The target is a bacterial Nudix hydrolase domain-containing protein, with this sequence: MKKYVLGFLFSEDLKYVVLIKKINPKWQRGLLNGVGGKIEDQESSSDAMVREFKEETGVLTEKQDWHCFAKINRPNFYEMDIYCAFSNFAFDAKSVEKEEVFILEKDKLPNNIIPNLRWLIPLALDKQVDFSRPVLINEISKELK

The starting design is a 78-residue minibinder: MIEEFLSESDREKLEDFEEILRNYEFDEESAKILFRVFKNYFKELFGDEILERLLRDYVRSEKIKSEALKRAIEEYLR

Predicted starting complex, target first:
């Protein structure tokens, strides 16, 4: 079973979000997503979030900056912990690796985003969000018949 | 028909939501949170009347796989 993190760093005024233009996997190529990647062996989820964000954007964050607000699980395939953070260090994000980094207005996102962002971003910004209890999302098999 | 009130852009946003209805399950508390967020988002896009019509259509169809989400929607419509 593969384990992943995905993170959205918002500016403090909640107007901007850091996204990256994916190259891999192929089905995401050319689409914008949050910053994330695989959790490595013997690595905690929050440590992976900090590591991945720095690797992709050059911005060093702390574990306590990241709030898990959702978890997606697909049995026998993957688990994903989904985080948000709120800091004007968002404006220091740069394209450090091959995947290009964008600092975008959350209300003017382009059409080439991963579809889940249309509800993950509003969920992260919900004023009644309770970070002590992330939303648990179970992905069902897609056998169509 | 509901579809005649929707622009192409609005239709695309609904397709992403319908994907969630078809492919995800939630516990009771998660379903309530997600429904609140969806309701508020689509209420601002379409207004109350169109939102309620869409939700009634979704409940009457087999598009909602999560019983918890279906119950949250049904409670709102009552």

The site combines a helical face of the target, including Pro115, Arg118, Trp119, Pro122 and Leu123, with a strand running from Val135 to Glu139. Asp126, Gln128, Arg133 and Ile140 lie in neighbouring loops. The binder meets it mainly with its first two helices and the loop between them. Below, residues numbered above 100 are the target's, and the rest are the binder's.

All structures and outcomes here are computed, and none is measured. Each mutant is built on, and compared with, the best design so far, which we call the template.

## Phe26 to Trp

Phe26, in the binder's connecting loop, rests against target Ile137. As a variant of the template, the Trp mutant is predicted to be an equally effective binder, so it is set aside. Trp keeps the Ile137 contact, and hydrogen bonds appear elsewhere, from Glu12 to Asn111 and Tyr24 to Asn116. The smaller ring apparently covers Ile137 well enough.

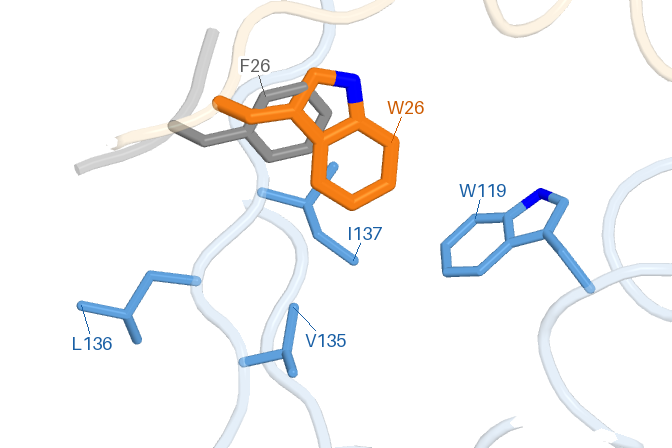
Phe26 to Trp near target Trp119, Val135, Leu136 and Ile137, with the old side chain gray, the new one orange and target residues blue. These views use one predicted model apiece and draw its polar contacts as dashes; the text follows the consensus of the predictions, so the two can differ.

## Glu29 to Asn

Glu29, early in the second helix, lies against target Arg133. The Asn mutant is modelled as neither stronger nor weaker than the template. Asn hardly reaches the arginine, which suggests that this contact contributes little.

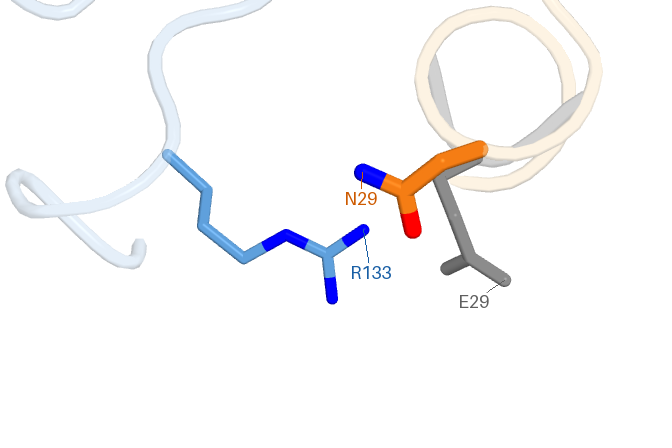
Glu29 to Asn beside target Arg133.

## Glu25 to Lys and Glu29 to Leu

Glu25, in the loop, makes a main-chain hydrogen bond with target Asn138 and touches Ile140, while Glu29 touches Arg133. The predicted grip of the double mutant neither tightens nor loosens. Both new residues keep those contacts, and elsewhere Glu12 bonds to Asn111 and Tyr24 meets Trp119. Neither negative charge seems essential, although opposing effects could cancel.

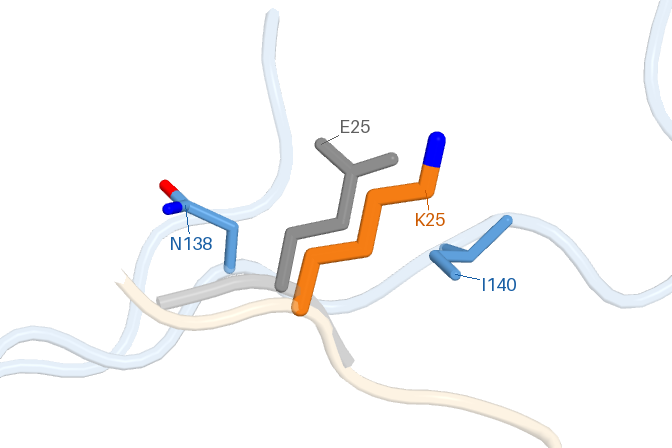
Glu25 to Lys with target Asn138 and Ile140.

## Asn23 to Gly

Asn23 ends the first helix and hydrogen-bonds to target Ile140, backbone to backbone. The Gly mutant is expected to bind as well as the template. The bond survives, as it needs no side chain. A Tyr24 bond to Asn116 and a Glu29 salt bridge to Arg133 also appear, without evident benefit.

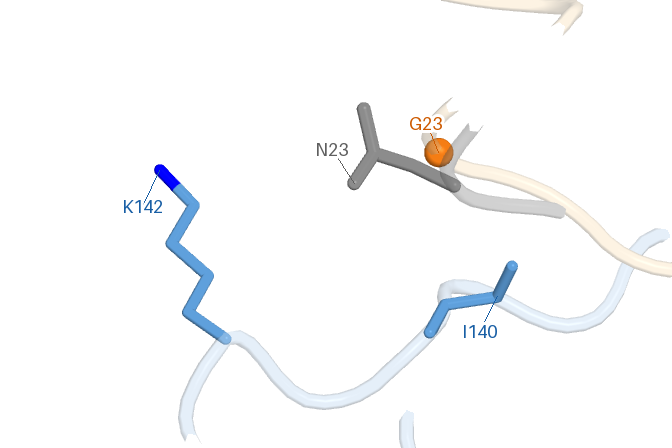
Asn23 to Gly near target Ile140 and Lys142.

## Lys65 to Phe

Lys65 reaches target Ile140 from a later loop of the binder. The Phe mutant comes out neither stronger nor weaker in the prediction. The ring also touches Ile140, so a more hydrophobic partner here seems to add little.

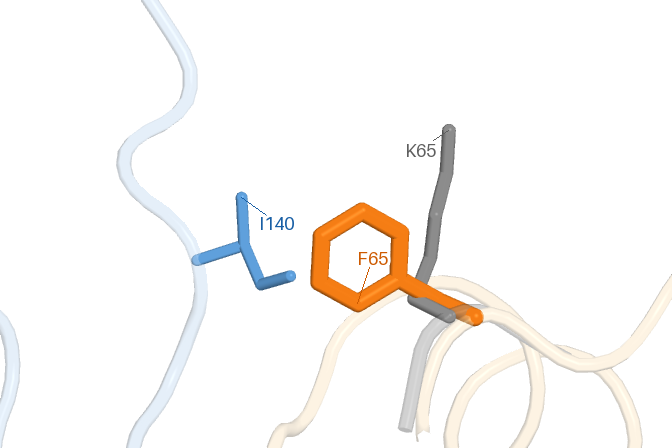
Lys65 to Phe against target Ile140.

## Glu25 to Ala

This mutation trims Glu25, which pairs with target Asn138 and leans on Ile140, to a methyl group. The modelled grip is unchanged. Ala retains both contacts, implying that the rest of the glutamate does little for the interface.

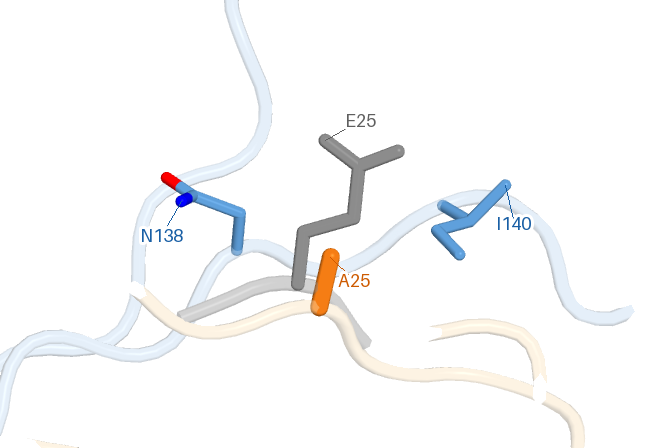
Glu25 to Ala with target Asn138 and Ile140.

## Glu19 to Asp

Glu19, in the first helix, has no consistent contact with the target. The Asp mutant is predicted to be an equally effective binder. Asp finds no steady partner either, as we might expect from a shorter side chain of the same charge.

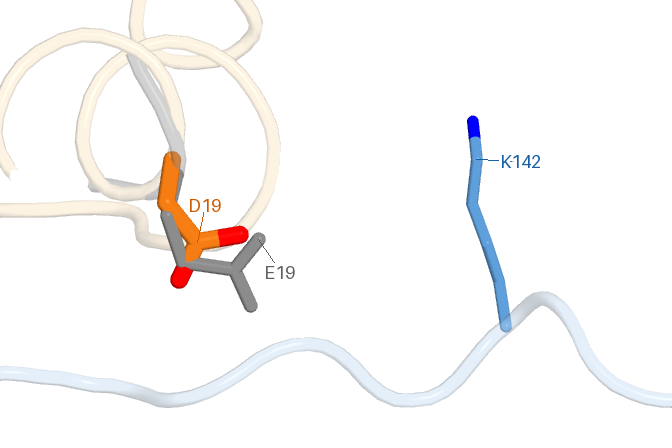
Glu19 to Asp, shown with target Lys142.

## Glu25 to Thr

The template still has Glu25, bonded to the backbone of target Asn138 and touching Ile140. The Thr mutant is predicted to be the stronger binder, and it becomes the template. Its contacts are the same, so they do not explain the gain. Threonine is beta-branched and favours an extended backbone, so it may steady this segment against the target strand in a way Glu, Lys and Ala do not.

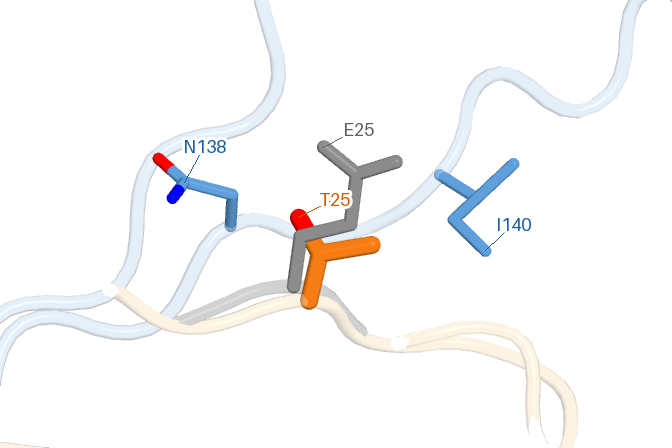
Glu25 to Thr with target Asn138 and Ile140.

## Ile20 to Ser

Ile20, in the first helix, sits against target Trp119. With Ser, the computed grip neither tightens nor loosens. Ser still touches Trp119 and adds a hydrogen bond to it, while Tyr24 gains contacts with Trp119 and Asn116. Glu29 leaves Arg133, and Arg36 loses its hydrogen bond to Gln128. The gains may simply offset these losses and the smaller hydrophobic surface.

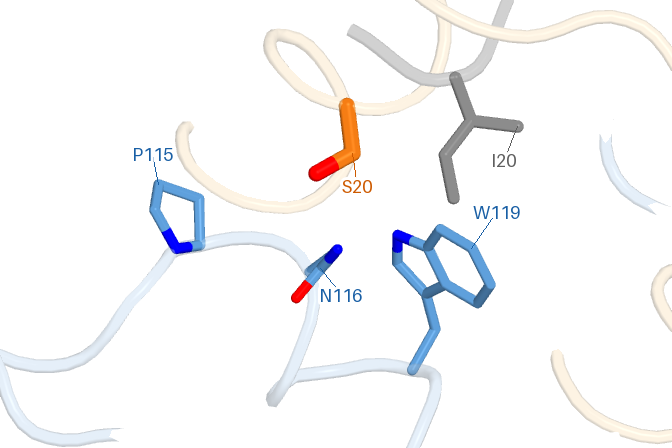
Ile20 to Ser near target Pro115, Asn116 and Trp119.

## Thr25 to Asn

Thr25 holds the main-chain bond to target Asn138 and the contact with Ile140. The Asn mutant is a weaker binder in the prediction, so Thr stays. Again the contacts are unchanged. Asn is polar and similar in size but lacks the beta branch, which fits the idea that backbone preference matters here.

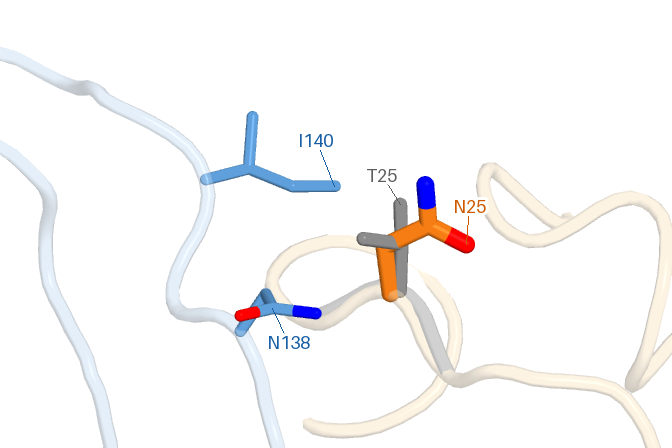
Thr25 to Asn with target Asn138 and Ile140.

## Ser30 to Tyr

Ser30, in the second helix, touches target Val135 and hydrogen-bonds to the backbone of Leu136. The Tyr mutant is modelled as weaker than the template and is dropped. Tyr still touches Val135, but the bond is gone. Ile33 shifts from Val135 to Val129 and Glu29 leaves Arg133, while Glu12 gains Asn111 and Glu19 gains Pro115. The ring is probably too bulky to sit here and bond to the strand.

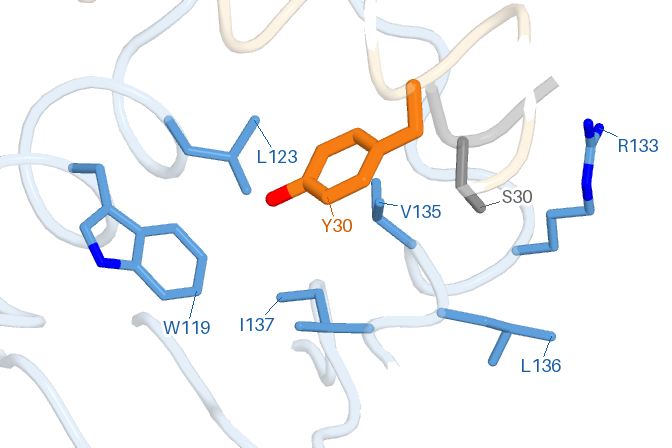
Ser30 to Tyr among target Trp119, Leu123, Arg133, Val135, Leu136 and Ile137.

## Ser30 to Pro and Arg36 to Val

Ser30 engages target Val135 and Leu136. Further along the helix, Arg36 forms a salt bridge with Asp126, and both touches and hydrogen-bonds to Gln128. The predicted grip of this double mutant loosens greatly, and the template stands. Pro only grazes the strand, Val has no steady partner and Glu29 leaves Arg133, though Tyr24 bonds to Asn116. Proline may also distort the helix, but we cannot apportion the loss between the mutations.

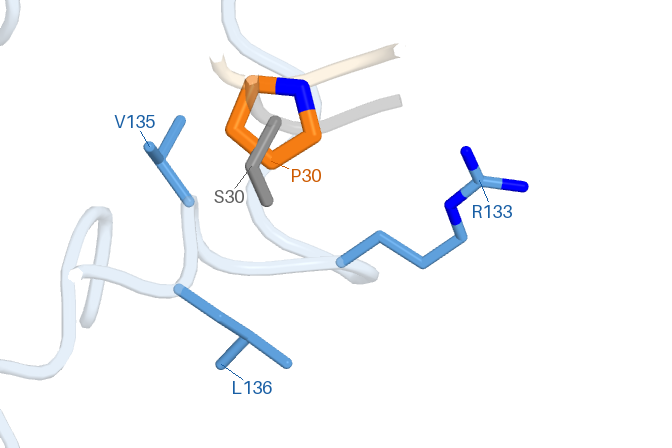
Ser30 to Pro near target Arg133, Val135 and Leu136.

## Ser30 to Ala

This mutation removes only the hydroxyl of Ser30, the residue that touches target Val135 and bonds to Leu136. The Ala mutant is predicted to be a weaker binder, so Ser stays. Ala makes only glancing contact with either residue, and a Tyr24 bond to Asn116 does not compensate. Since bulk cannot be the trouble here, the lost bond to Leu136 is the likely common cause at this position.

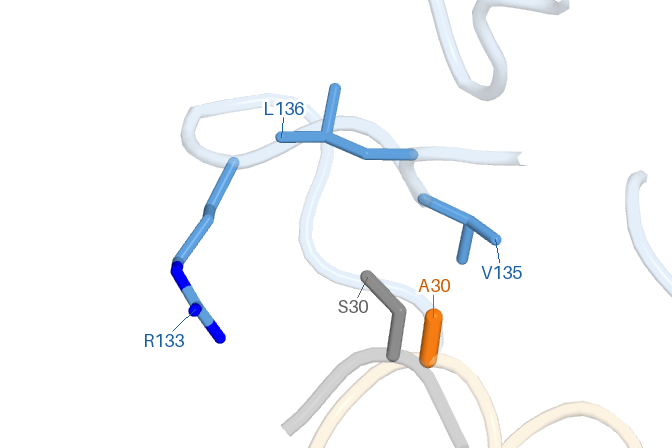
Ser30 to Ala near target Arg133, Val135 and Leu136.

## Leu34 to Met

Leu34, in the second helix, contacts target Trp119 and Val135. The Met mutant is computed to be the stronger binder and becomes the template. Met keeps both partners and also reaches Leu123. Its longer, flexible chain probably fills the hydrophobic space between the target's helix and strand more completely.

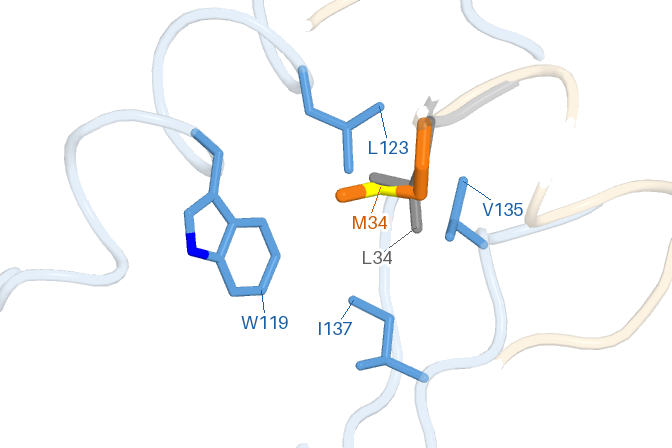
Leu34 to Met among target Trp119, Leu123, Val135 and Ile137.

## Asp27 to Tyr and Val37 to Ile

Loop residue Asp27, salt-bridged to target Arg133 in the starting design, only brushes Leu136 in this template. Val37, in the second helix, sits against Pro122, Leu123 and Asp126. The modelled grip loosens, and neither mutation is kept. Both new residues have the same partners as the old, and Tyr24 bonds to Asn116, so the contacts leave the loss unexplained. Crowding at 37 or the missing charge at 27 could be responsible.

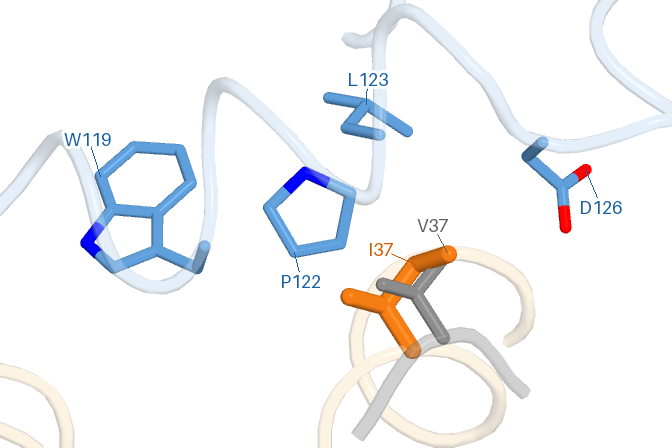
Val37 to Ile among target Trp119, Pro122, Leu123 and Asp126.

## Arg36 to Met

Arg36 has its salt bridge to target Asp126 and its hydrogen bond and contact with Gln128. The Met mutant is expected to bind about as well as the template, which keeps Arg. Met scarcely touches Gln128, Asp16 loses Pro115 and Val37 loses Pro122. Meanwhile Glu29 and Ser30 gain polar bonds to Arg133, and Ser30 settles against Leu136. The Arg36 bridge thus looks dispensable, which points toward proline in the earlier double mutant, though Val36 was never tested alone.

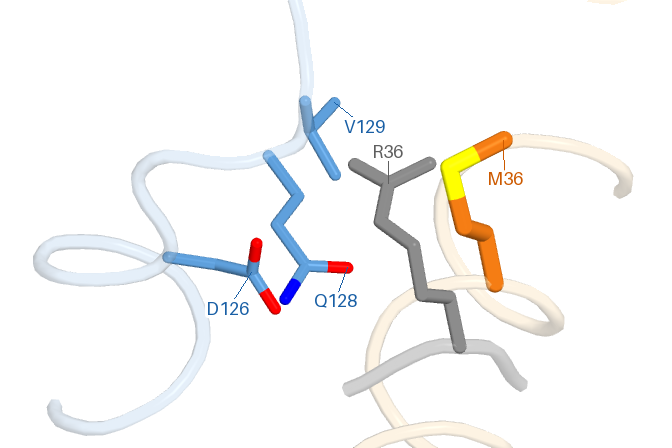
Arg36 to Met near target Asp126, Gln128 and Val129.

## Ile20 to Met

Ile20 rests on target Trp119 in the template. The Met mutant is predicted to be the stronger binder and is carried forward. Met keeps that contact, while Phe17 now meets Arg118 and Trp119, Glu19 meets Pro115, and Phe38 leaves Trp119. Since Ser was tolerated here, the gain probably reflects more than hydrophobicity: the long, flexible chain may let the first helix settle more closely on the target.

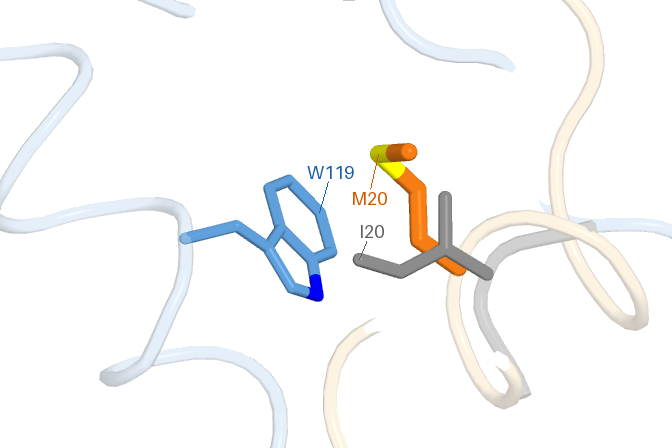
Ile20 to Met against target Trp119.

## Glu12 to Val and Ser30 to Asp

Glu12, in the first helix, hydrogen-bonds to target Asn111, while Ser30 touches Val135 and bonds to the Leu136 backbone. The predicted grip tightens, and the double mutant becomes the template. Val rests against Asn111. Asp preserves both of serine's contacts and adds a salt bridge to Arg133. Tyr24 and Thr25 gain contacts with Asn138 and Tyr41 reaches Arg118, while Val37 loses Asp126. The new bridge is a plausible contributor, but neither mutation was tested alone.

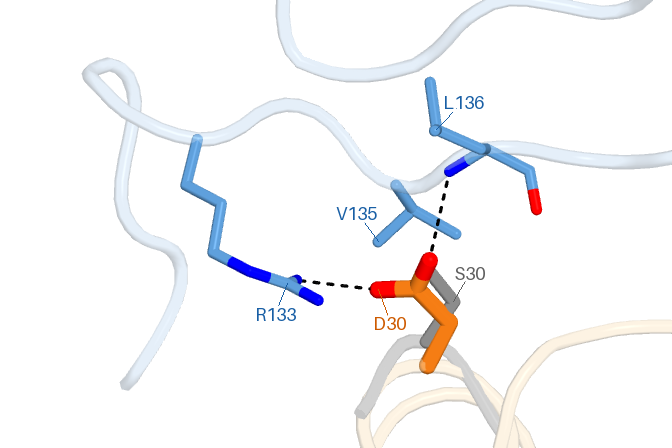
Ser30 to Asp near target Arg133, Val135 and Leu136.

## The resulting design

The best design carries Val12, Met20, Thr25, Asp30 and Met34. It is predicted to bind far better than the starting design, and its interface is modelled with confidence.

Its sequence is: MIEEFLSESDRVKLEDFEEMLRNYTFDEEDAKIMFRVFKNYFKELFGDEILERLLRDYVRSEKIKSEALKRAIEEYLR

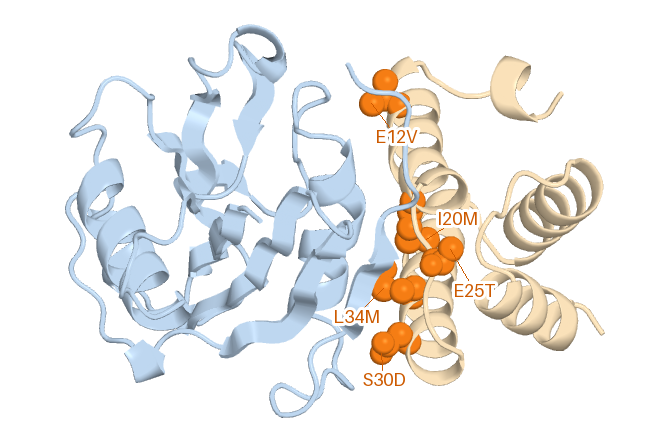
The final complex, with the target pale blue, the binder pale orange and the side chains that differ from the start as orange spheres.

## What this target wants

The predictions favour flexible hydrophobic side chains around target Trp119, with Met at binder position 20 and Met at 34, where it also spans Leu123 and Val135. Phe17, Tyr24, Ile33 and Val37 complete this nonpolar surface, and Asp16 pairs with Arg118 beside it, although their individual contributions are untested.

Along the target strand, the predictions favour backbone pairing through binder residues 23 and 25, with beta-branched Thr preferred at 25. Position 30 appears to need a small polar side chain that can bond to the Leu136 backbone. Ser serves, and Asp, introduced together with Val12, also reaches Arg133.

The substitutions tried at 19, 23, 26, 29 and 65, and Met at 36, make little predicted difference. The predictions argue against Ala or Tyr at 30, against exchanging Thr25 for Asn, against Tyr27 combined with Ile37, and most strongly against Pro30 combined with Val36.